Side-chain changes in a nanobody designed against CyaY

The starting design is a 122-residue nanobody modelled against the iron donor protein CyaY from Alphaproteobacteria. All structures and binding effects here come from building and scoring computer models, not from measurement.

Target sequence: MGFKKGVQGVISLAMSTAPEKPPFDNFLEETFRFIQERLEEELGDTVEIDRTEDTLSIELEDGQHYYLSTMVIRESIGLSSPLSGRRTFYYDKEKNSWLSIRDNSDLYELLGEEFTTLCGATIRFD

Starting nanobody: QVQLQESGGGLVQPGGSLRLSCSASGSDVEDLVMGWYRQALGKQRELVANIFYQDRVRYIDSVKGRFTISRDNAKNMVYLQMNSLKPEDTAVYFCNAFDYSDDEFPDDADYWGQGTQVTVSS

Co-folded model of the target and the binder:
């Protein structure tokens, strides 16, 4: 479910009950879980990952650090990358992709390329 | 300091149309991520639409095909054209400016207008 650029189906299945978390909150949480699981699968204990409800912190062996945060109201993800700096991504449902507000670059492609560069192993989020 | 003022709200019948306007001062709208949000009574504020750099746009599913966000950089205005209005579109609509900058981590500045009421009722 989380392997095809997020868990789009969760949004369409959201049920209205009060009180409840917004359906997009759940989608953001599943997106971070997917990223964490892929990195742990490929990198094992060479990466240290700390995930909360609304953040994902990734530390590499050389001390370089990635931060992702949810922006629930704006339905977006903020990224702080040691290589490419700060970017904000929105979800484009038609493309089933997280796209940069700046230039429509794809979050998963960016992360895959950067982690592959930093870690010397091919890492993909597909 | 960015200041935003909405206008164009009102009472409209189902199937009708309204055009909301947002006047900005203190910064150019072309340099900001602009958006419309709405808050229905008893609910959380939710995104409706964004207009990003180079006029790239995003809409939530419930308004796609019915609403159009646009801006006029010369007038420093942002608009929301709302067509085929439904009772569930009833809410206070807020203009938002998000001052995204590579230098402002993680507390990007958000600016909000005071809101304009849209009521869709027969």
């Amino acid at each position: 479910m989380g392997f095809k650029k997020g868990v789009q189906g969760v949004i369409s299945l959201a049920m209205s009950t009060a009180p409840e978390k917004p359906p997009f909150d759940n989608f953001l949480e599943e997106t971070f879980r997917f990223i964490q699981e892929r990195l742990e699968e490929e990198l094992g204990d060479t990466v240290e990952i700390d995930r909360t409800e609304d953040t994902l912190s990734i530390e590499l062996e050389d001390g370089q650090h990635y931060y992702l945060s949810t922006m629930v109201i704006r339905e977006s993800i903020g990224l702080s990358s040691p290589l490419s700096g700060r970017r904000t991504f929105y979800y484009d449902k038609e493309k089933n992709s997280w796209l940069s507000i700046r230039d429509n670059s794809d979050l998963y492609e960016l992360l895959g390329e950067e982690f592959t560069t930093l870690c010397g192993a091919t890492i993909r989020f597909d | 300091q960015v200041q935003l003022q909405e206008s164009g709200g009102g009472l409209v019948q189902p199937g009708g149309s309204l055009r909301l306007s947002c006047s900005a001062s203190g910064s150019d709208v072309e340099d900001l991520v602009m958006g419309w949000y709405r808050q229905a009574l008893g609910k959380q504020r939710e995104l409706v639409a964004n207009i990003f750099y180079q006029d790239r746009v995003r809409y939530i599913d419930s308004v796609k095909g019915r609403f159009t966000i646009s801006r006029d950089n010369a007038k420093n205005m942002v608009y929301l054209q709302m067509n085929s209005l439904k009772p569930e579109d009833t809410a206070v609509y807020f203009c938002n400016a998000f001052d995204y900058s590579d230098d402002e981590f993680p507390d990007d500045a958000d600016y909000w207008g005071q809101g304009t009421q849209v009521t869709v009722s027969s």

Residues are numbered sequentially along each chain, without an antibody numbering scheme. The nanobody's CDR2 lies against the target's Tyr90 and a loop that includes Ile101, Arg102 and Asn104. CDR3 reaches the target's Arg74 in a helix, Arg86 and Thr88 in a strand, and that same loop. The framework adds contacts with the target's Ile73, Glu75, Lys93 and Glu94. Each step makes one substitution in the best design so far and is compared with it.

The first step, S101D in CDR3, comes out ahead in the prediction. The binder's Ser101 only grazes the target's Arg86, and the aspartate finds no lasting partner, while the binder's Asn96 loses its hydrogen bond to the target's Arg74. These contacts do not explain the gain, though a negative charge may suit the arginine-rich surface nearby. Asp101 is kept.

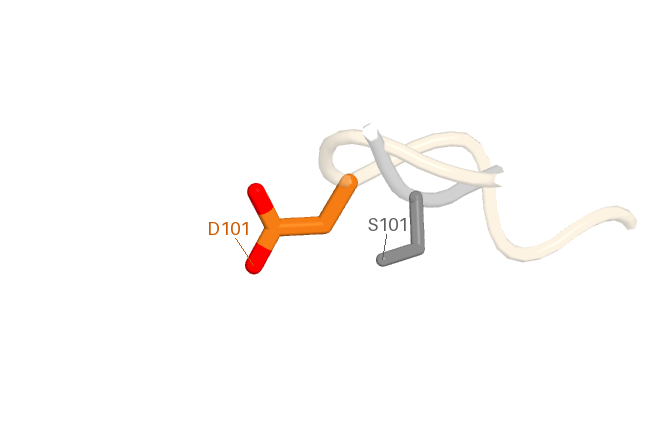
S101D, with no target residue near enough to draw; close-ups show the old side chain in gray, the new one in orange and any target residues in blue. In every panel, a dashed line is a polar contact in that particular model; the text follows the consensus of the predictions, so the two can differ.

Y53F in CDR2 leaves predicted binding about the same. Tyrosine rests against the target's Ile101 and Arg102, and phenylalanine retains the Arg102 contact. The hydroxyl seems to add little, and Tyr53 stays.

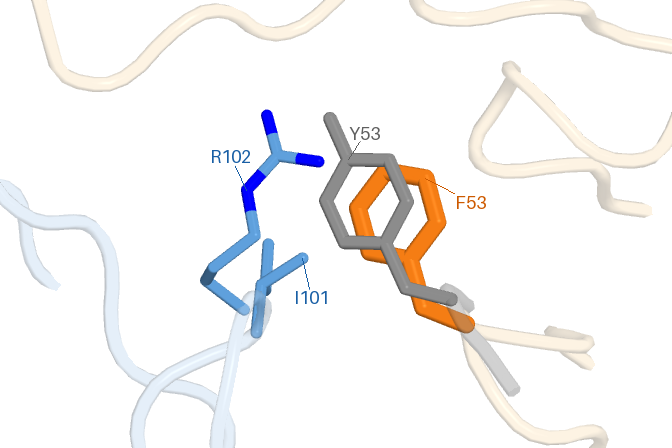
Y53F beside the target's Ile101 and Arg102.

With Y100L in CDR3, predicted binding is weaker. The tyrosine hydrogen-bonds to the target's backbone at Arg86, Arg87 and Thr88, and also lies against Ile101 and Arg102. Leucine still meets Ile101 and Arg102, bonding to the latter through its own backbone, but loses the strand. A side chain with no polar group probably cannot hold that strand, and leucine is discarded.

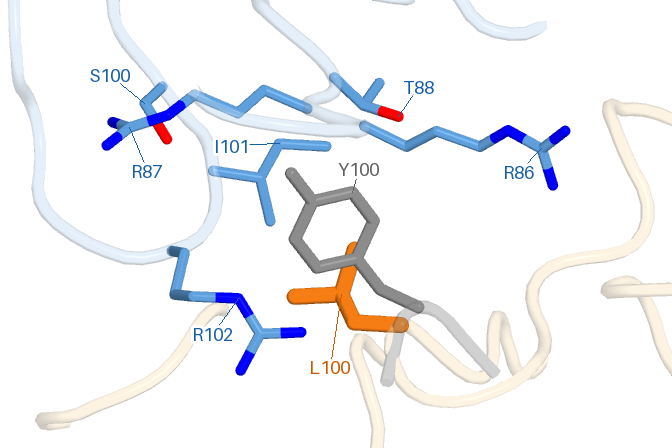
Y100L with the target's Arg86, Arg87, Thr88, Ile101 and Arg102.

F98W, also in CDR3, is predicted to bind better. Phenylalanine touches only the target's Arg74, whereas tryptophan spans Met71, Arg74, Thr88 and Ile101. The larger ring plausibly fills the space between helix, strand and loop. Elsewhere, the binder's Arg58 gains a hydrogen bond to the target's Ser76, and the binder's Tyr100 lets go of the target's Arg87. Trp98 is carried forward.

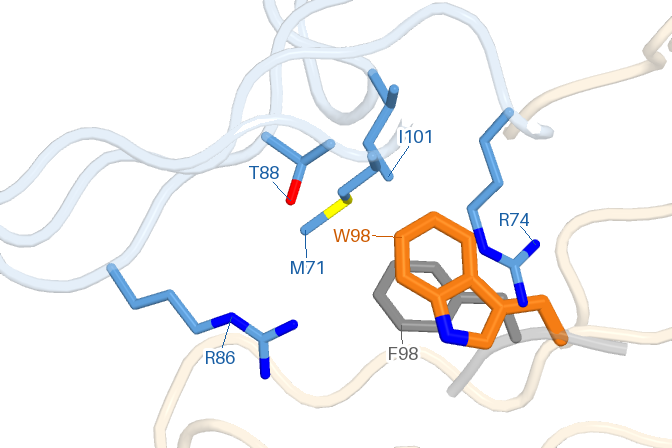
F98W among the target's Met71, Arg74, Arg86, Thr88 and Ile101.

The next step, D102P in CDR3, is inferior by the score. The binder's Asp102 forms a salt bridge with the target's Arg102; proline gives this up and leans on Arg86. The binder's Tyr100 also loses a hydrogen bond to the target's Thr88 and contact with Arg102. The lost charge pair may matter in this design, or proline's rigid backbone may distort the loop. Asp102 remains.

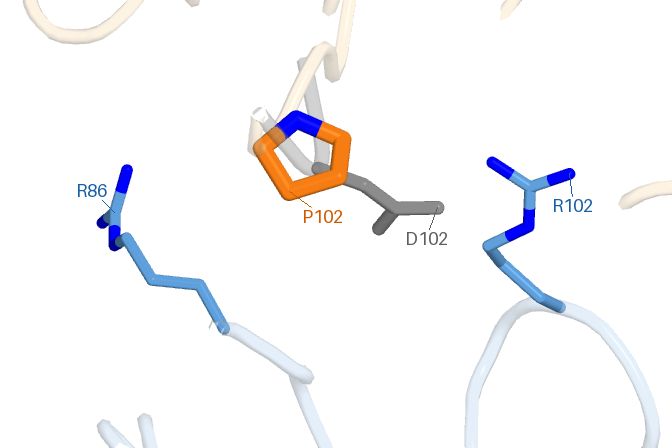
D102P near the target's Arg86 and Arg102.

F105Y in CDR3 is level by the score. Phenylalanine sits against the target's Met71 and Arg86, while tyrosine only brushes Arg86, and the binder's Trp98 slips off the target's Ile101. That these losses carry no evident cost suggests they are not decisive. Phe105 is retained.

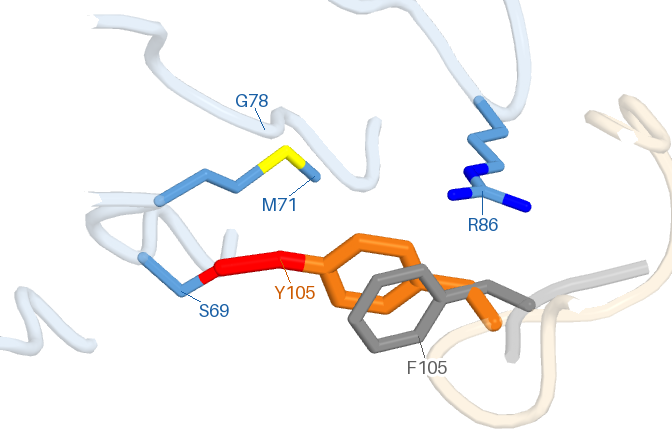
F105Y with the target's Ser69, Met71, Gly78 and Arg86.

R58L in CDR2 comes out behind in the prediction. The arginine lies along the target's Tyr90 and hydrogen-bonds to Ser76 and to the backbone of Arg74 and Glu75. Leucine preserves only the Tyr90 contact. The position appears to need both arginine's greasy stem and its hydrogen-bonding tip, so Arg58 stays.

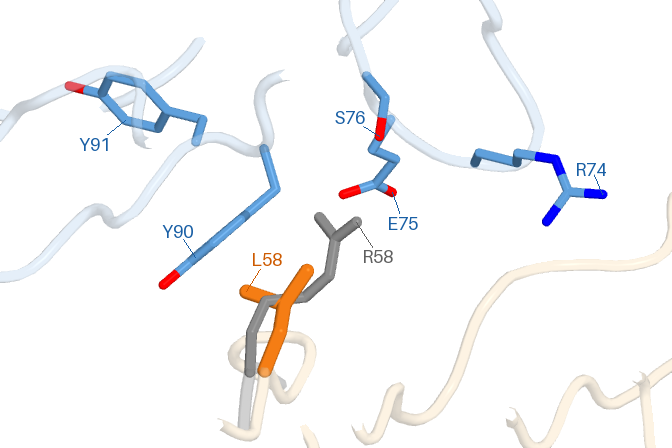
R58L with the target's Arg74, Glu75, Ser76, Tyr90 and Tyr91.

Y100D in CDR3 makes predicted binding stronger. The tyrosine now lies across the target's Arg86, Thr88, Ile101 and Arg102, with hydrogen bonds to Thr88 and Arg102. Aspartate keeps a hydrogen bond to Thr88 and contact with Ile101, bonds to Arg86 through its own backbone, and forms a salt bridge with Arg102. The binder's Asp101 and Tyr53 also gain polar links to that arginine, and the binder's Tyr37 bonds to the backbone of the target's Ile73, although Trp98 leaves the target's Met71. Taken with the leucine result, this suggests that polar bonding and charge count for more than bulk here. Asp100 joins the best design so far.

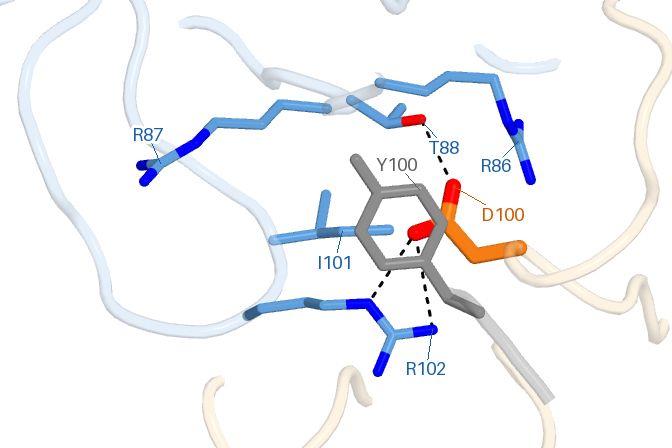
Y100D with the target's Arg86, Arg87, Thr88, Ile101 and Arg102.

Tried in this new setting, Y53F again makes no real difference to the prediction. Phenylalanine cannot make the tyrosine's newly acquired hydrogen bond to the target's Arg102, but it still covers Ile101 and Arg102. The ring is probably the useful part. Tyr53 is left in place.

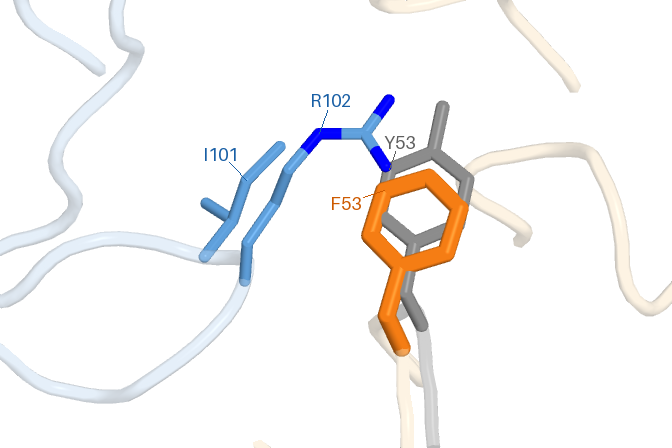
Y53F against the target's Ile101 and Arg102.

D102K in CDR3 is predicted to bind about equally well. By now the binder's Asp102 only skims the target's Arg86, and lysine settles on no partner. With the binder's Asp100 and Asp101 pairing with the target's Arg102, this charge seems dispensable. The lysine is not adopted.

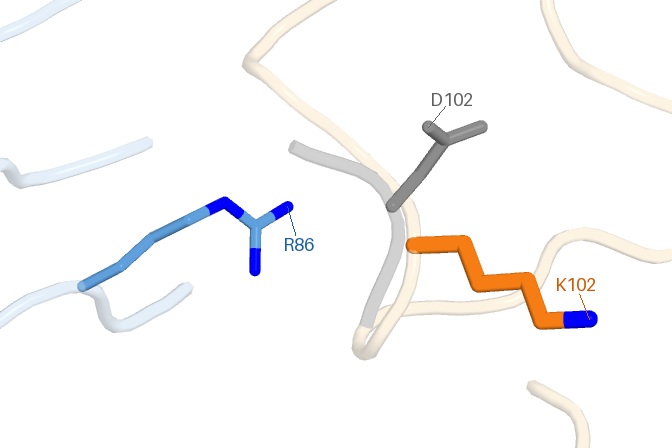
D102K near the target's Arg86.

Next door, D103E leaves the prediction essentially unchanged. The binder's aspartate has only marginal contact with the target's Arg86, and the longer glutamate makes no persistent contact. Extra reach apparently buys nothing, and Asp103 stays.

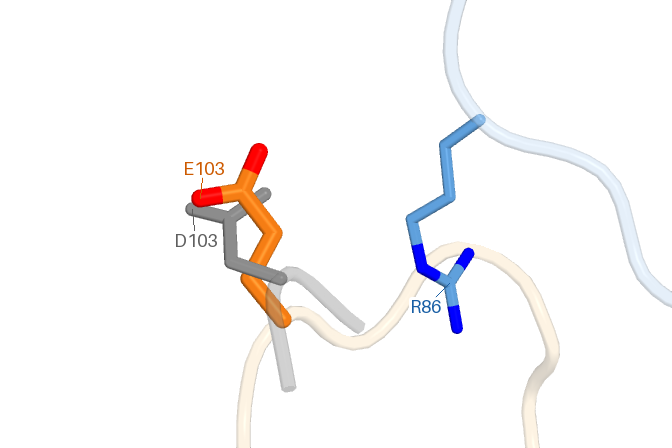
D103E near the target's Arg86.

W98G in CDR3 is predicted to bind far worse. Tryptophan lies against the target's Arg74, Thr88 and Ile101, and glycine holds none of them. The binder's Tyr37 and Tyr53 also lose hydrogen bonds, and its Trp112 comes away from the target's Ile73. Removing the ring probably leaves a hollow that unsettles the surrounding interface. Trp98 is kept.

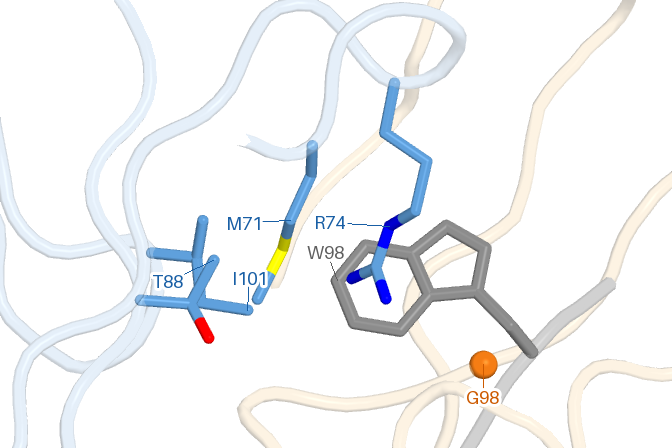
W98G with the target's Met71, Arg74, Thr88 and Ile101.

R56I in CDR2 is superior by the score. The arginine runs along the target's Arg102, Asp103 and Asn104, hydrogen-bonding to Asn104 and to the backbone of Ile101 and Arg102. Isoleucine gives up those bonds but nestles against Tyr90, Asp103 and Asn104, and the binder's Tyr53 gains a backbone-to-backbone hydrogen bond with the target's Ile101. A compact nonpolar side chain may let the loops sit closer, while removing a positive charge beside the target's Arg102. Ile56 is carried forward.

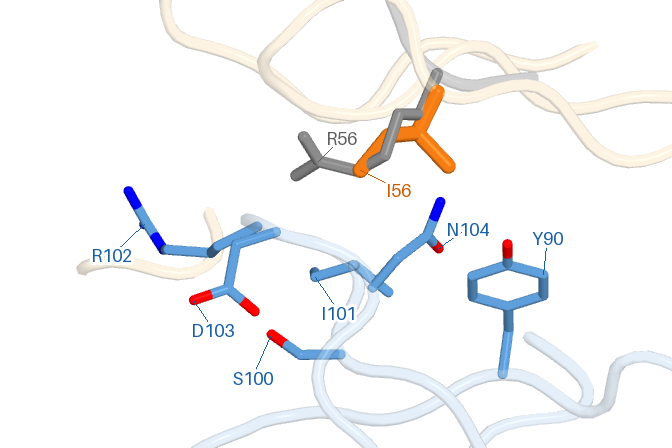
R56I with the target's Tyr90 and the stretch from Ser100 to Asn104.

V33Y in CDR1 falls far behind in the prediction. Valine scarcely reaches the target's Ile101, and tyrosine presses against it. However, the binder's Tyr53 loses both its side-chain contact and its backbone bond with Ile101, and the binder's Tyr37 loses its bond to the target's Ile73. The bulky ring likely crowds out more useful contacts than it adds, so Val33 remains.

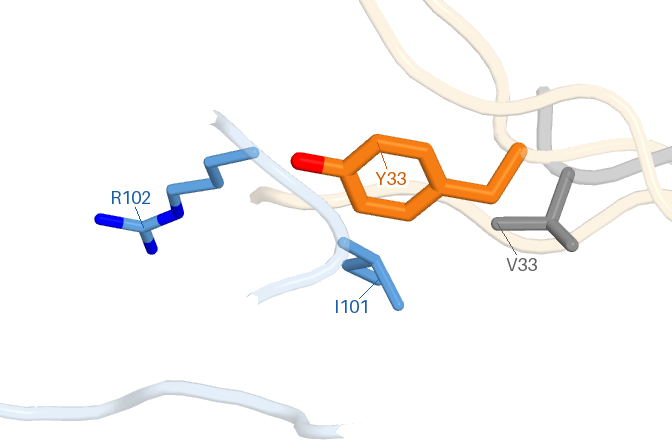
V33Y beside the target's Ile101 and Arg102.

D103G in CDR3 comes out even in the prediction. Aspartate and glycine both merely graze the target's Arg86. Since the side chain can be lengthened or removed, it seems to contribute little. The glycine is not taken up.

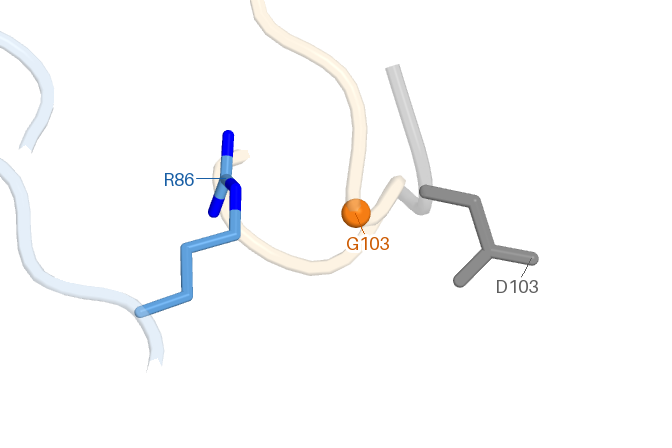
D103G near the target's Arg86.

With F52I in CDR2, predicted binding is much weaker. Phenylalanine touches both Tyr90 and Ile101 of the target, but isoleucine reaches only Ile101. The binder's Tyr53 loses its backbone bond, and its Ile56 parts from the target's Asp103 and Asn104. Being nonpolar is apparently not enough: the broad ring seems to seat CDR2 as a whole. Phe52 stays.

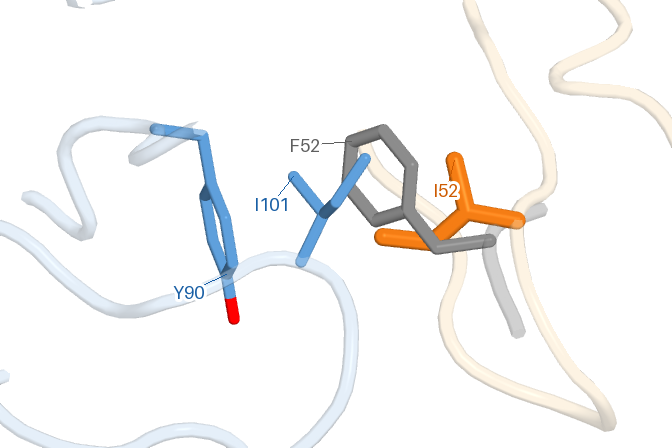
F52I with the target's Tyr90 and Ile101.

F105L in CDR3 is neither better nor worse by the score. Leucine gives up phenylalanine's contacts with the target's Met71 and Arg86 and only brushes Arg74, while the binder's Gln54 gains a hydrogen bond to the backbone of the target's Arg102. As with tyrosine, the position looks tolerant, and Phe105 is retained.

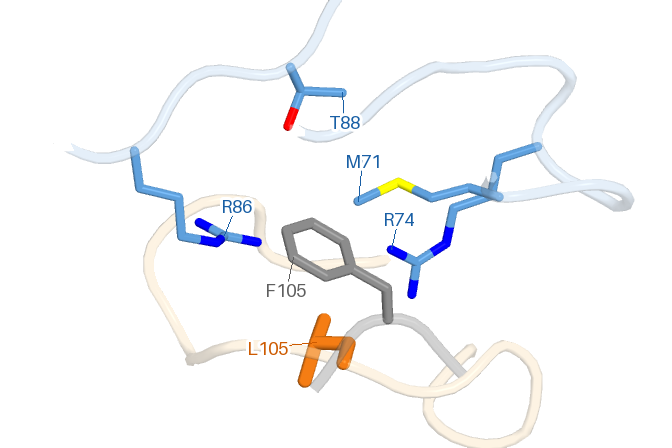
F105L with the target's Met71, Arg74, Arg86 and Thr88.

F52S in CDR2 is far inferior by the score. Serine touches the target's Ile101 and hydrogen-bonds to its backbone, but abandons Tyr90. The binder's Tyr53 again loses its backbone bond, and its Arg58 shifts from the backbone of the target's Arg74 and Glu75 to that of Tyr91. Both replacements at this position lose Tyr90, which points to the importance of reaching it. Serine is discarded.

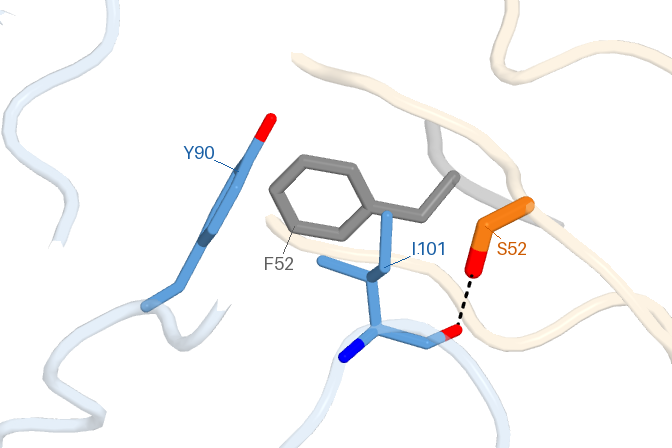
F52S with the target's Tyr90 and Ile101.

The best design overall combines R56I, F98W, Y100D and S101D. It is predicted to bind far better than the starting nanobody, and its interface is modelled with confidence.

Final nanobody: QVQLQESGGGLVQPGGSLRLSCSASGSDVEDLVMGWYRQALGKQRELVANIFYQDIVRYIDSVKGRFTISRDNAKNMVYLQMNSLKPEDTAVYFCNAWDDDDDEFPDDADYWGQGTQVTVSS

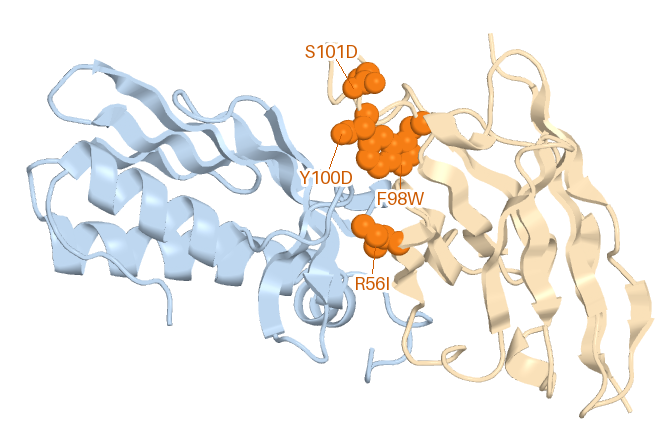
The whole final complex, with the target in pale blue, the binder in pale orange and the side chains that differ from the start as orange spheres.

Against this target, the predictions favor two aromatic anchors on the binder: phenylalanine at 52, bridging the target's Tyr90 and Ile101, and tryptophan at 98, between its Arg74 and Ile101. Beside them they favor isoleucine at 56 against the target's Tyr90 and loop, arginine at 58 to bond with the backbone of its Arg74 and Glu75, and aspartates at 100 and 101 to pair with its Arg102. Either tyrosine or phenylalanine serves at binder position 53, while 103 and 105 tolerate the changes tried, and 102 accepts lysine once Asp100 is present. The predictions disfavor shrinking either anchor, putting leucine at 58 or 100, placing proline at 102, and crowding the target's Ile101 with a bulky ring at 33.